# Designing a nanobody against a TusA family sulfurtransferase

The binder covers a largely helical surface on a sulfurtransferase TusA family protein from Piscirickettsiaceae. Hydrophobic side chains lie beside a short loop, with polar and charged residues around them. Every structure here is a model, and every verdict on binding is a prediction drawn from a modelled interface rather than a measurement.

Target sequence: MPEALEIDATGLKCPMPVIKLQQQVRRCEPGQLLKLLTTDKAAEKDVRSWCRLNRHDFLSIETLSQHQLLTIRVNAKES

Starting nanobody: QVQLVESGGGLVQAGGTLKLSCAASGSTSSIAYMAWYRQAPGKQRELVASIILPGLIKYADSVKGRFTISKDNAENTLYLRMNSLKPEDTAVYYCKAISMEYDYYEDYWGQGTQVTVSS

Folding the sequences together gives this model.
């Protein structure tokens, strides 16, 4: 069963949240859930675009008092 | 260490075309992001176009439809093809790279190349 991994990108401005996400995805098996913590509100758009380009699932966004929590599921890369 | 060298700048009439190049050398395998910035006299450096590798591309609104960013991975060279140039595009154009290994990252900048667009 996949457990969610949390990635702390708080305090980082674009493009750093997406770059950090991409680095962690390279270490992930297909099916892995990732929870990305961000404070730069522009990060959501970048992450959604990144997921679409790489065919990963953008599952949800939760807005908390001082940050956003983005949930992504890693999919197998088609060759 | 990453080194960035820009080329391709020059003087061109309004409506003209230029192609900028940024050759990356050194420890290039960890580059995750490359971008073109520009700085006109008396203004702050601003983003023109960027790539989060392998291909998430963004453009400043002022250049959309006129400029094209691309990267040749075999040559480790970033390009900016600039069409329909305007006098307001006059600036020093800088290449930026971000190198990232696990939790470590560093920014690198080139020396810049001058683009001058005459009316």
């Amino acid at each position: 069963m996949p457990e969610a991994l949390e990635i702390d990108a708080t305090g980082l401005k674009c493009p750093m949240p997406v770059i950090k996400l991409q680095q962690q995805v390279r270490r992930c098996e297909p099916g892995q859930l990732l929870k990305l913590l961000t404070t730069d509100k522009a990060a959501e758009k970048d992450v959604r675009s990144w997921c679409r380009l790489n065919r990963h699932d953008f599952l949800s966004i939760e807005t908390l008092s001082q940050h956003q929590l983005l949930t992504i599921r890693v999919n197998a890369k088609e060759s | 260490q990453v080194q960035l060298v820009e080329s391709g700048g020059g003087l061109v009439q309004a409506g003209g075309t230029l192609k900028l190049s940024c050759a990356a050398s050194g420890s290039t395998s960890s580059i995750a992001y490359m971008a073109w910035y520009r700085q006109a006299p008396g203004k702050q450096r601003e983003l023109v176009a960027s790539i989060i590798l392998p291909g998430l591309i963004k453009y400043a609104d002022s250049v959309k439809g006129r400029f094209t960013i691309s990267k040749d991975n075999a040559e480790n060279t970033l390009y900016l093809r600039m069409n329909s140039l305007k006098p307001e595009d006059t600036a020093v154009y800088y290449c930026k790279a971000i190198s990232m290994e696990y939790d470590y990252y560093e920014d690198y900048w080139g020396q810049g190349t001058q683009v001058t667009v005459s009316s």

Residues are numbered sequentially along each chain, not by an antibody scheme. Each variant is built from the best design so far, the incumbent, and compared with it. Mutations always refer to the binder.

## 1. L53T + P54I

In CDR2, binder L53 makes a backbone hydrogen bond to target Q22, which binder P54 only grazes. With both replaced, the modelled interaction gets weaker. The variant cannot be placed reliably on the target, so its contacts are unknown. Two adjacent β-branched residues may distort the loop.

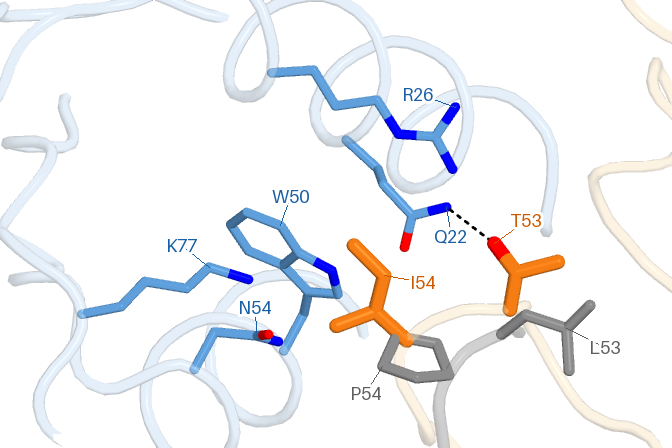
P54I and L53T near target Q22, R26, W50 and N54, with old side chains in gray, new ones in orange and target residues in blue. Only one of the repeated predictions is pictured each time, with dashes for its possible hydrogen bonds; the text follows the consensus of the predictions, so the two can differ.

## 2. L53Y + G55D + I98T

Binder L53 bonds to target Q22, G55 brushes the target's own L53, and I98 in CDR3 rests on target P15 and M16. This variant scores far below the incumbent and has no dependable pose. A polar threonine may suit that hydrophobic patch poorly, though either CDR2 mutation could also be responsible.

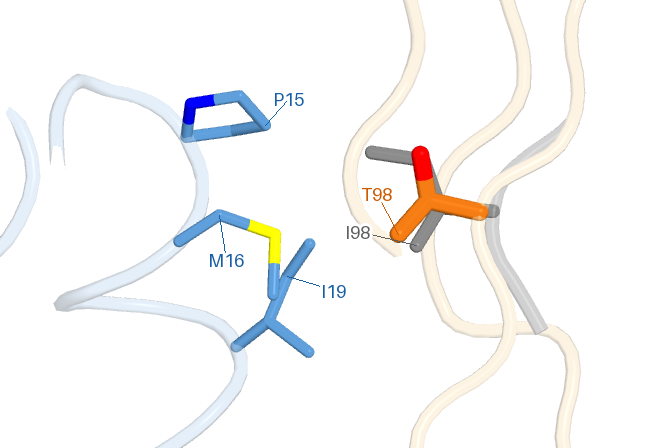
I98T beside target P15, M16 and I19.

## 3. L53M + I98V + Y102F

Binder L53 and I98 change again, along with Y102, which lies at the fringe of target Q23 and R27. The set is predicted to weaken binding. Although each mutation is conservative, the pose becomes uncertain, and no contacts are available to explain the loss.

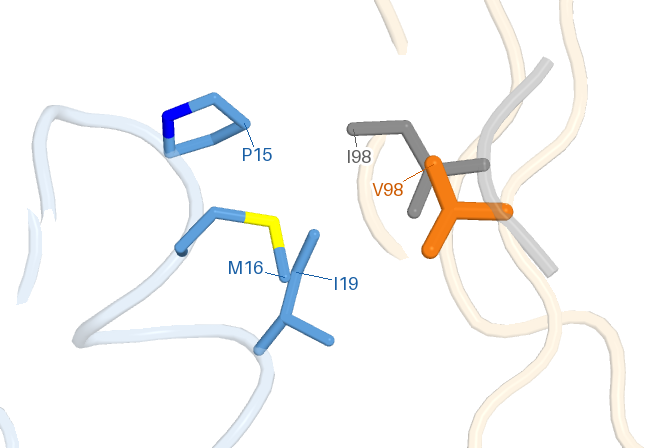
I98V with target P15, M16 and I19.

## 4. I52F

Binder I52 sits against target P15 and V18. Phenylalanine here scores below the incumbent and leaves the docking unsettled. The ring keeps the position hydrophobic, so its shape may be the difficulty, at least among these neighbouring binder residues.

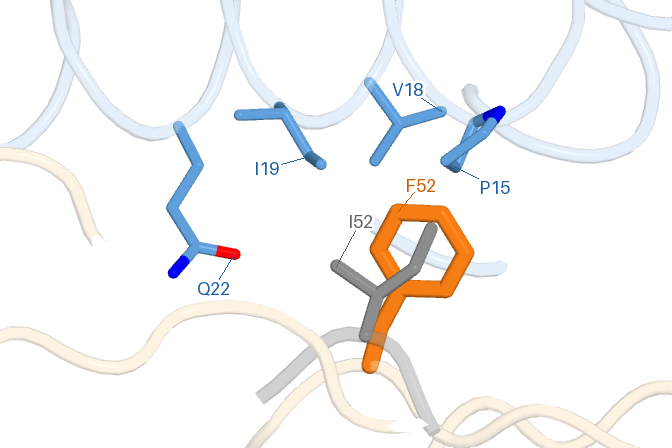
I52F near target P15, V18, I19 and Q22.

## 5. L53P + I98V + Y105E

Binder L53 bonds to target Q22, I98 covers target P15 and M16, and Y105 also leans on M16. The modelled interaction gets much weaker, and no trustworthy pose emerges. Proline removes a backbone NH and glutamate brings charge to a nonpolar contact; either could be costly.

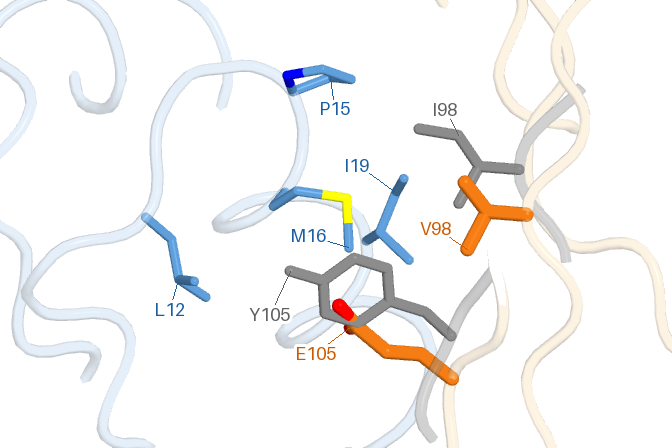
I98V and Y105E with target L12, P15, M16 and I19.

## 6. I52V + L56H + K58Y

Binder I52 touches target P15 and V18, L56 lies on target S49 and W50, and K58 forms a salt bridge with target D46. Together the mutations are predicted to weaken binding greatly. The pose is unresolved, but trimming one hydrophobic residue, making another polar and removing a charge plausibly undermines CDR2 at several points.

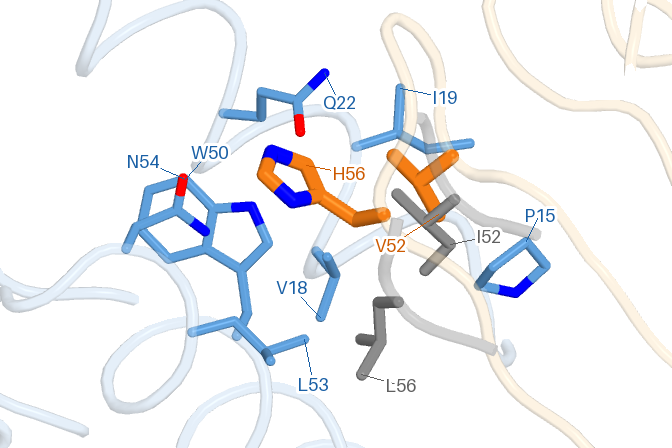
L56H and I52V among target P15, V18, I19, W50 and L53.

## 7. K58Y

This variant changes only the binder lysine paired with target D46. It scores below the incumbent, with no reliable placement. Tyrosine cannot supply a positive charge, so loss of the salt bridge is the likely cause.

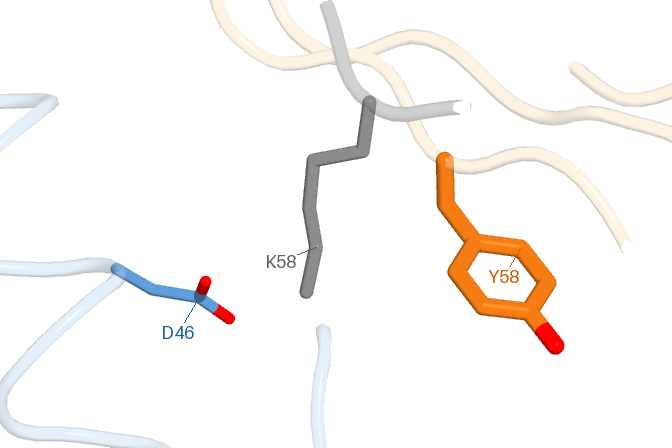
K58Y opposite target D46.

## 8. Y33L

In CDR1, binder Y33 lies across target P15 and I19. With leucine, the modelled interaction gets weaker and the pose is uncertain. Aromatic faces stack well against proline, which a smaller aliphatic side chain may fail to imitate.

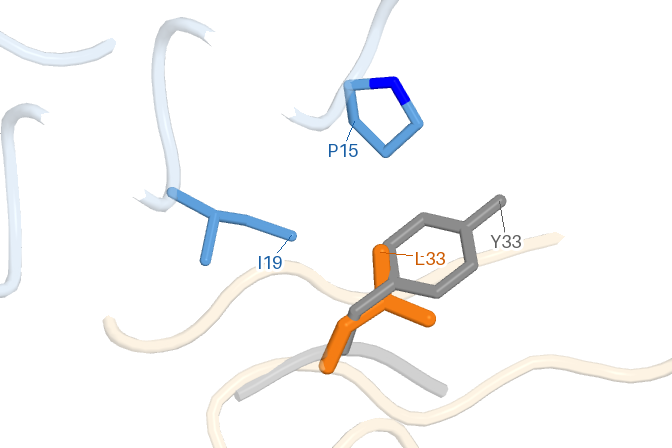
Y33L next to target P15 and I19.

## 9. A32L

Binder A32 offers a single methyl group to target I19. Leucine is predicted to strengthen binding, and this variant becomes the incumbent. L32 keeps I19 and reaches target Q23, probably filling spare room along the helix. CDR3 also adjusts: binder Y105 gains contact with I19, while M100 leaves target I19 and K20.

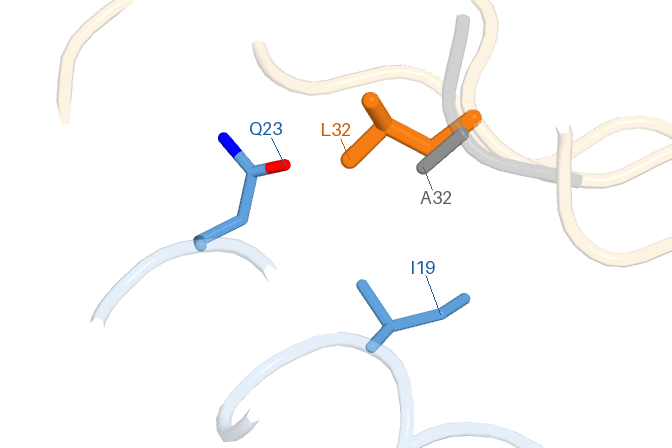
A32L with target I19 and Q23.

## 10. L56M + Y105A

In the incumbent, binder L56 contacts target S49, W50 and L53, while Y105 covers target M16, I19 and K20. The double mutant scores far lower. M56 retains its predecessor's partners and adds target D46, but A105 only skims M16. Losing the ring therefore looks the likelier cause, though neither mutation is tested alone.

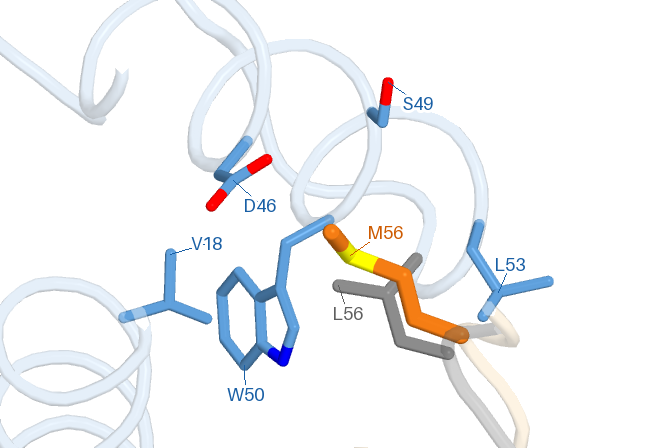
L56M among target V18, D46, S49, W50 and L53.

## 11. Y33W

Binder Y33, on target P15 and I19, is exchanged for a larger aromatic. The modelled interaction gets weaker. W33 keeps both partners, but binder I52 loses target P15 and M100 loses target Q23. In this setting, the indole seems to displace its neighbours.

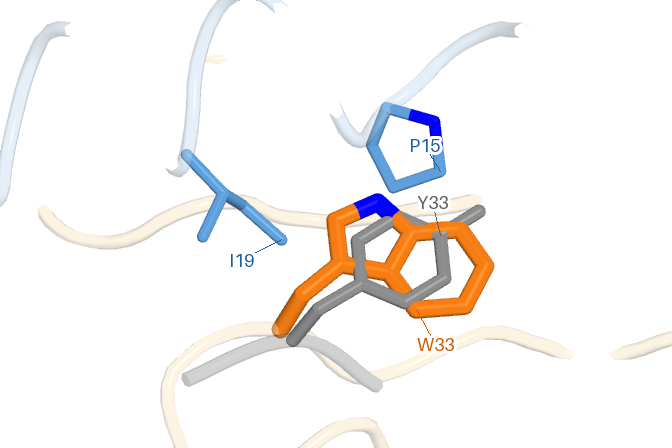
Y33W against target P15 and I19.

## 12. I52Y

Binder I52 now touches target P15, V18 and I19. Tyrosine is predicted to weaken binding sharply, and the variant finds no convincing pose. As with phenylalanine, the surrounding loops in their present form may not accommodate a ring.

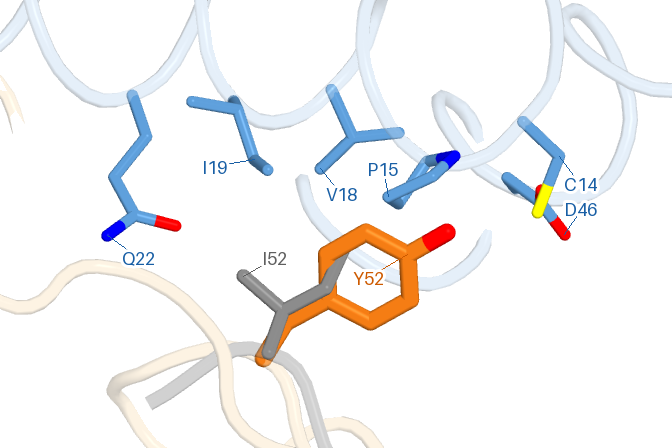
I52Y near target C14, P15, V18, I19, Q22 and D46.

## 13. L32A + Y33W + P54L

Binder L32 contacts target I19 and Q23, Y33 covers target P15 and I19, and P54 grazes target Q22. The variant scores far below the incumbent.

L54 settles against Q22 and W33 keeps its partners, but A32 makes only faint contact. Binder I52 loses P15, L56 loses target S49, and binder L53 loses its backbone bond to Q22. New contacts from binder L56 to target D46 and from M100 to I19 apparently cannot compensate.

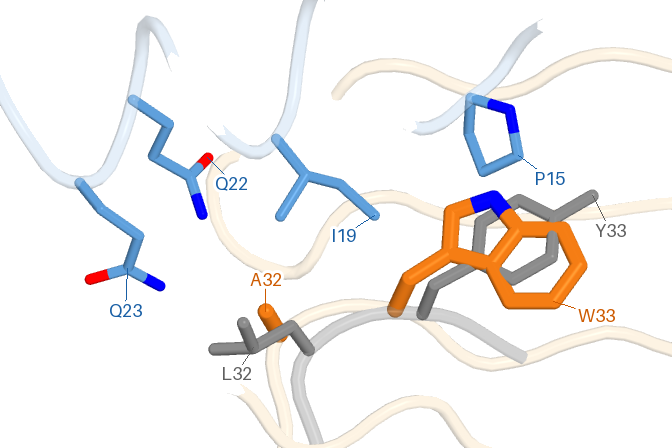
Y33W and L32A with target P15, I19, Q22 and Q23.

## 14. L32A + I52Y + P54L

Binder L32, on target I19 and Q23, and P54, near target Q22, change as before. This time they are joined by a mutation of I52, which touches target P15, V18 and I19. The modelled interaction gets stronger, and all three are carried forward.

Y52 keeps the isoleucine's partners. L54 makes backbone hydrogen bonds to target Q22 and N54 and nestles against target Q22, R26 and W50. A32 touches Q23 and adds another backbone bond to Q22. Binder L53 gains R26 and M100 regains target I19 and K20, although L56 leaves target L53 and Y105 leaves I19.

Each of these mutations has appeared in a lower-scoring variant, so their effects seem interdependent. Shrinking residue 32 and releasing the proline's constraint may let the loops seat the tyrosine.

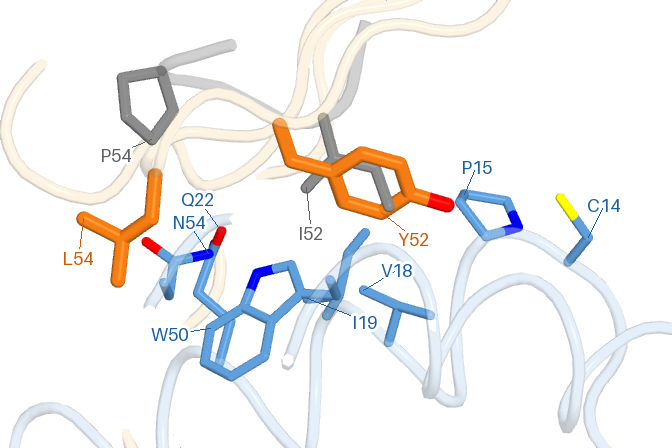
I52Y and P54L among target P15, V18, I19, Q22, W50 and N54.

## 15. L53F

Binder L53 now rests on target R26 as well as bonding to Q22. Phenylalanine is predicted to weaken binding considerably. F53 still meets R26, but the hydrogen bond disappears. A side chain can evidently influence a backbone contact, perhaps by shifting the loop.

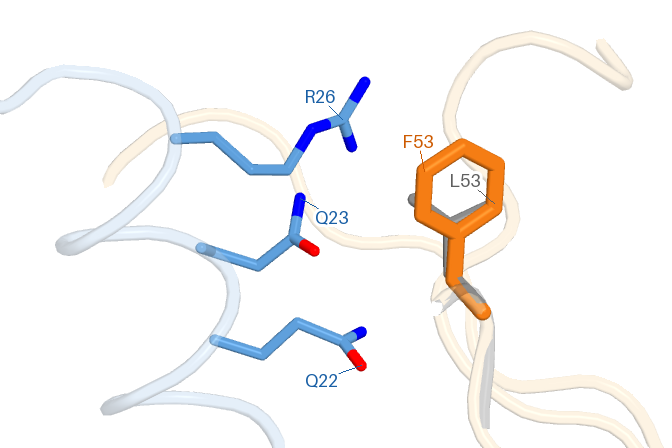
L53F beside target Q22, Q23 and R26.

## 16. Y52L + L53I

Binder Y52 spans target P15, V18 and I19, and its neighbour L53 engages target Q22 and R26. The modelled interaction gets far weaker. L52 reaches only V18 and Q22, I53 makes glancing contacts without the backbone bond, and binder I98 loses P15. Both the hydrophobic cover and the polar anchoring appear to suffer.

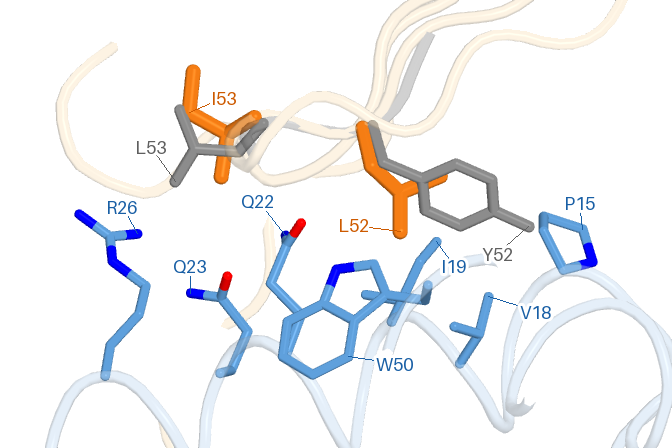
Y52L and L53I with target P15, V18, I19, Q22 and R26.

## 17. Y33W + M100E

Binder Y33 lies on target P15 and I19, and M100 on target I19, K20 and Q23. This pair scores above the incumbent and replaces it.

W33 keeps the same partners. E100 lies against Q23, hydrogen bonds to it and forms a salt bridge with target R27. Binder D103 gains a salt bridge with K20, while Y105 picks up I19 and K20. Matching the helix's positive charges is a plausible explanation, but M100E is never tested alone, and tryptophan may fit differently now that CDR2 and residue 32 have changed.

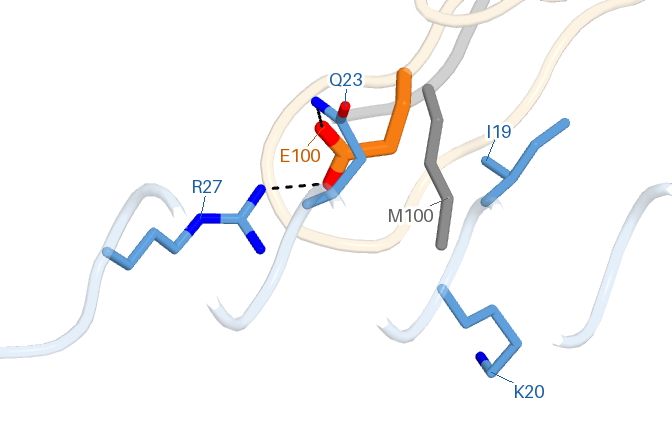
M100E facing target I19, K20, Q23 and R27.

## 18. L56I + E101L + Y102T

Binder L56 contacts target S49 and W50, E101 has no lasting partner, and Y102 brushes target R27. The mutations are predicted to weaken binding severely, and the pose becomes unreliable. The old contacts do little to explain so large a loss; loop shape or the removed negative charge may matter.

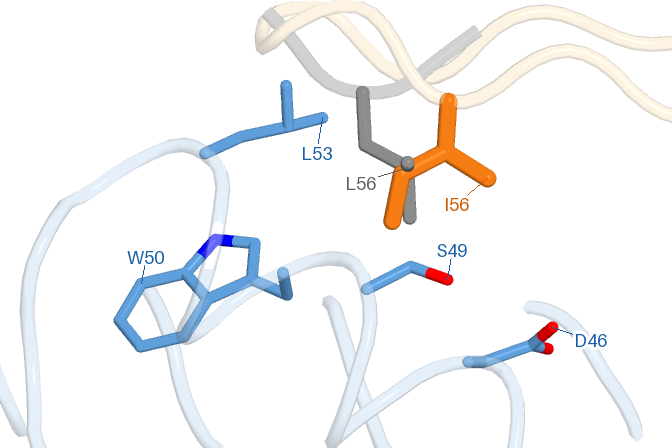
L56I near target D46, S49, W50 and L53.

## 19. L56Y + D103Y

Binder L56 lies on target S49 and W50, and D103 pairs with target K20. The variant scores about level with the incumbent, which stays. Y56 keeps both partners and adds packing and a hydrogen bond with target D46, while binder Y105 gains target Q23. However, Y103 finds no steady partner, and binder L54 loses its bond to target N54. The gains and losses may cancel.

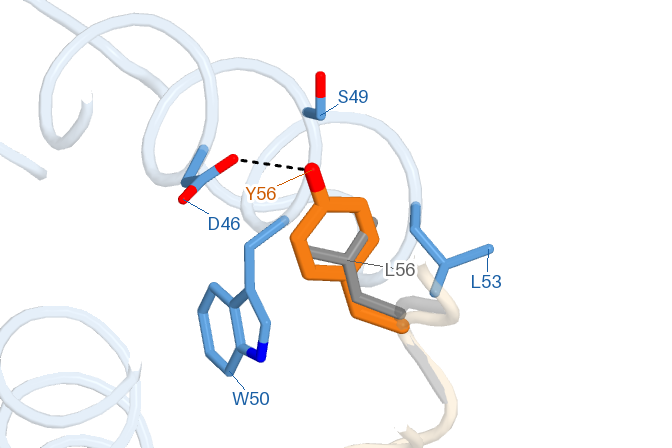
L56Y with target D46, S49, W50 and L53.

## The final design

The best design is variant 17, which differs from the start by Y33W + I52Y + P54L + M100E. It scores far above the starting nanobody, and its interface is predicted with confidence.

Final sequence: QVQLVESGGGLVQAGGTLKLSCAASGSTSSIAWMAWYRQAPGKQRELVASIYLLGLIKYADSVKGRFTISKDNAENTLYLRMNSLKPEDTAVYYCKAISEEYDYYEDYWGQGTQVTVSS

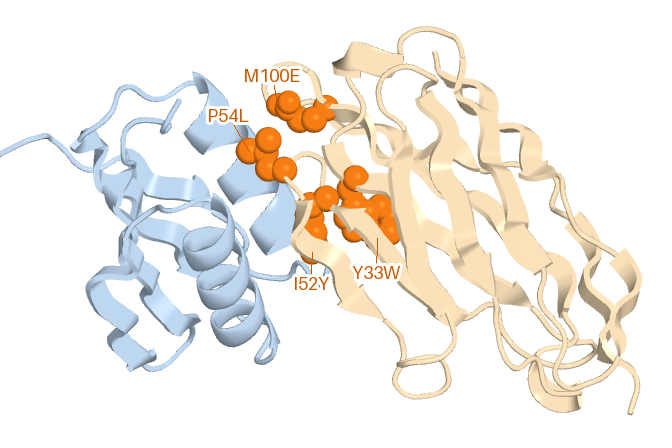
The final complex, with the target in pale blue, the binder in pale orange and side chains that differ from the start as orange spheres.

## What this target wants

The predictions favor broad hydrophobic cover of target P15, M16, V18 and I19, supplied by binder W33, Y52, I98 and Y105. The rings at 33 and 52 depend on context: each scores lower when introduced alone and is retained only in combination.

Target Q22 is best met by backbone hydrogen bonds from binder A32, L53 and L54. Leucine at 54 also reaches target W50 and N54, and every variant that replaces binder L53 scores lower. Position 56 needs a side chain that covers target S49 and W50, as leucine does and tyrosine may.

Around the rim, the models favor complementary charges: binder K58 opposite target D46, E100 opposite R27 and D103 opposite K20. They argue against removing the lysine at 58, shrinking the aromatics at 33, 52 or 105 in the final design, or adding bulk that costs the backbone bonds to Q22.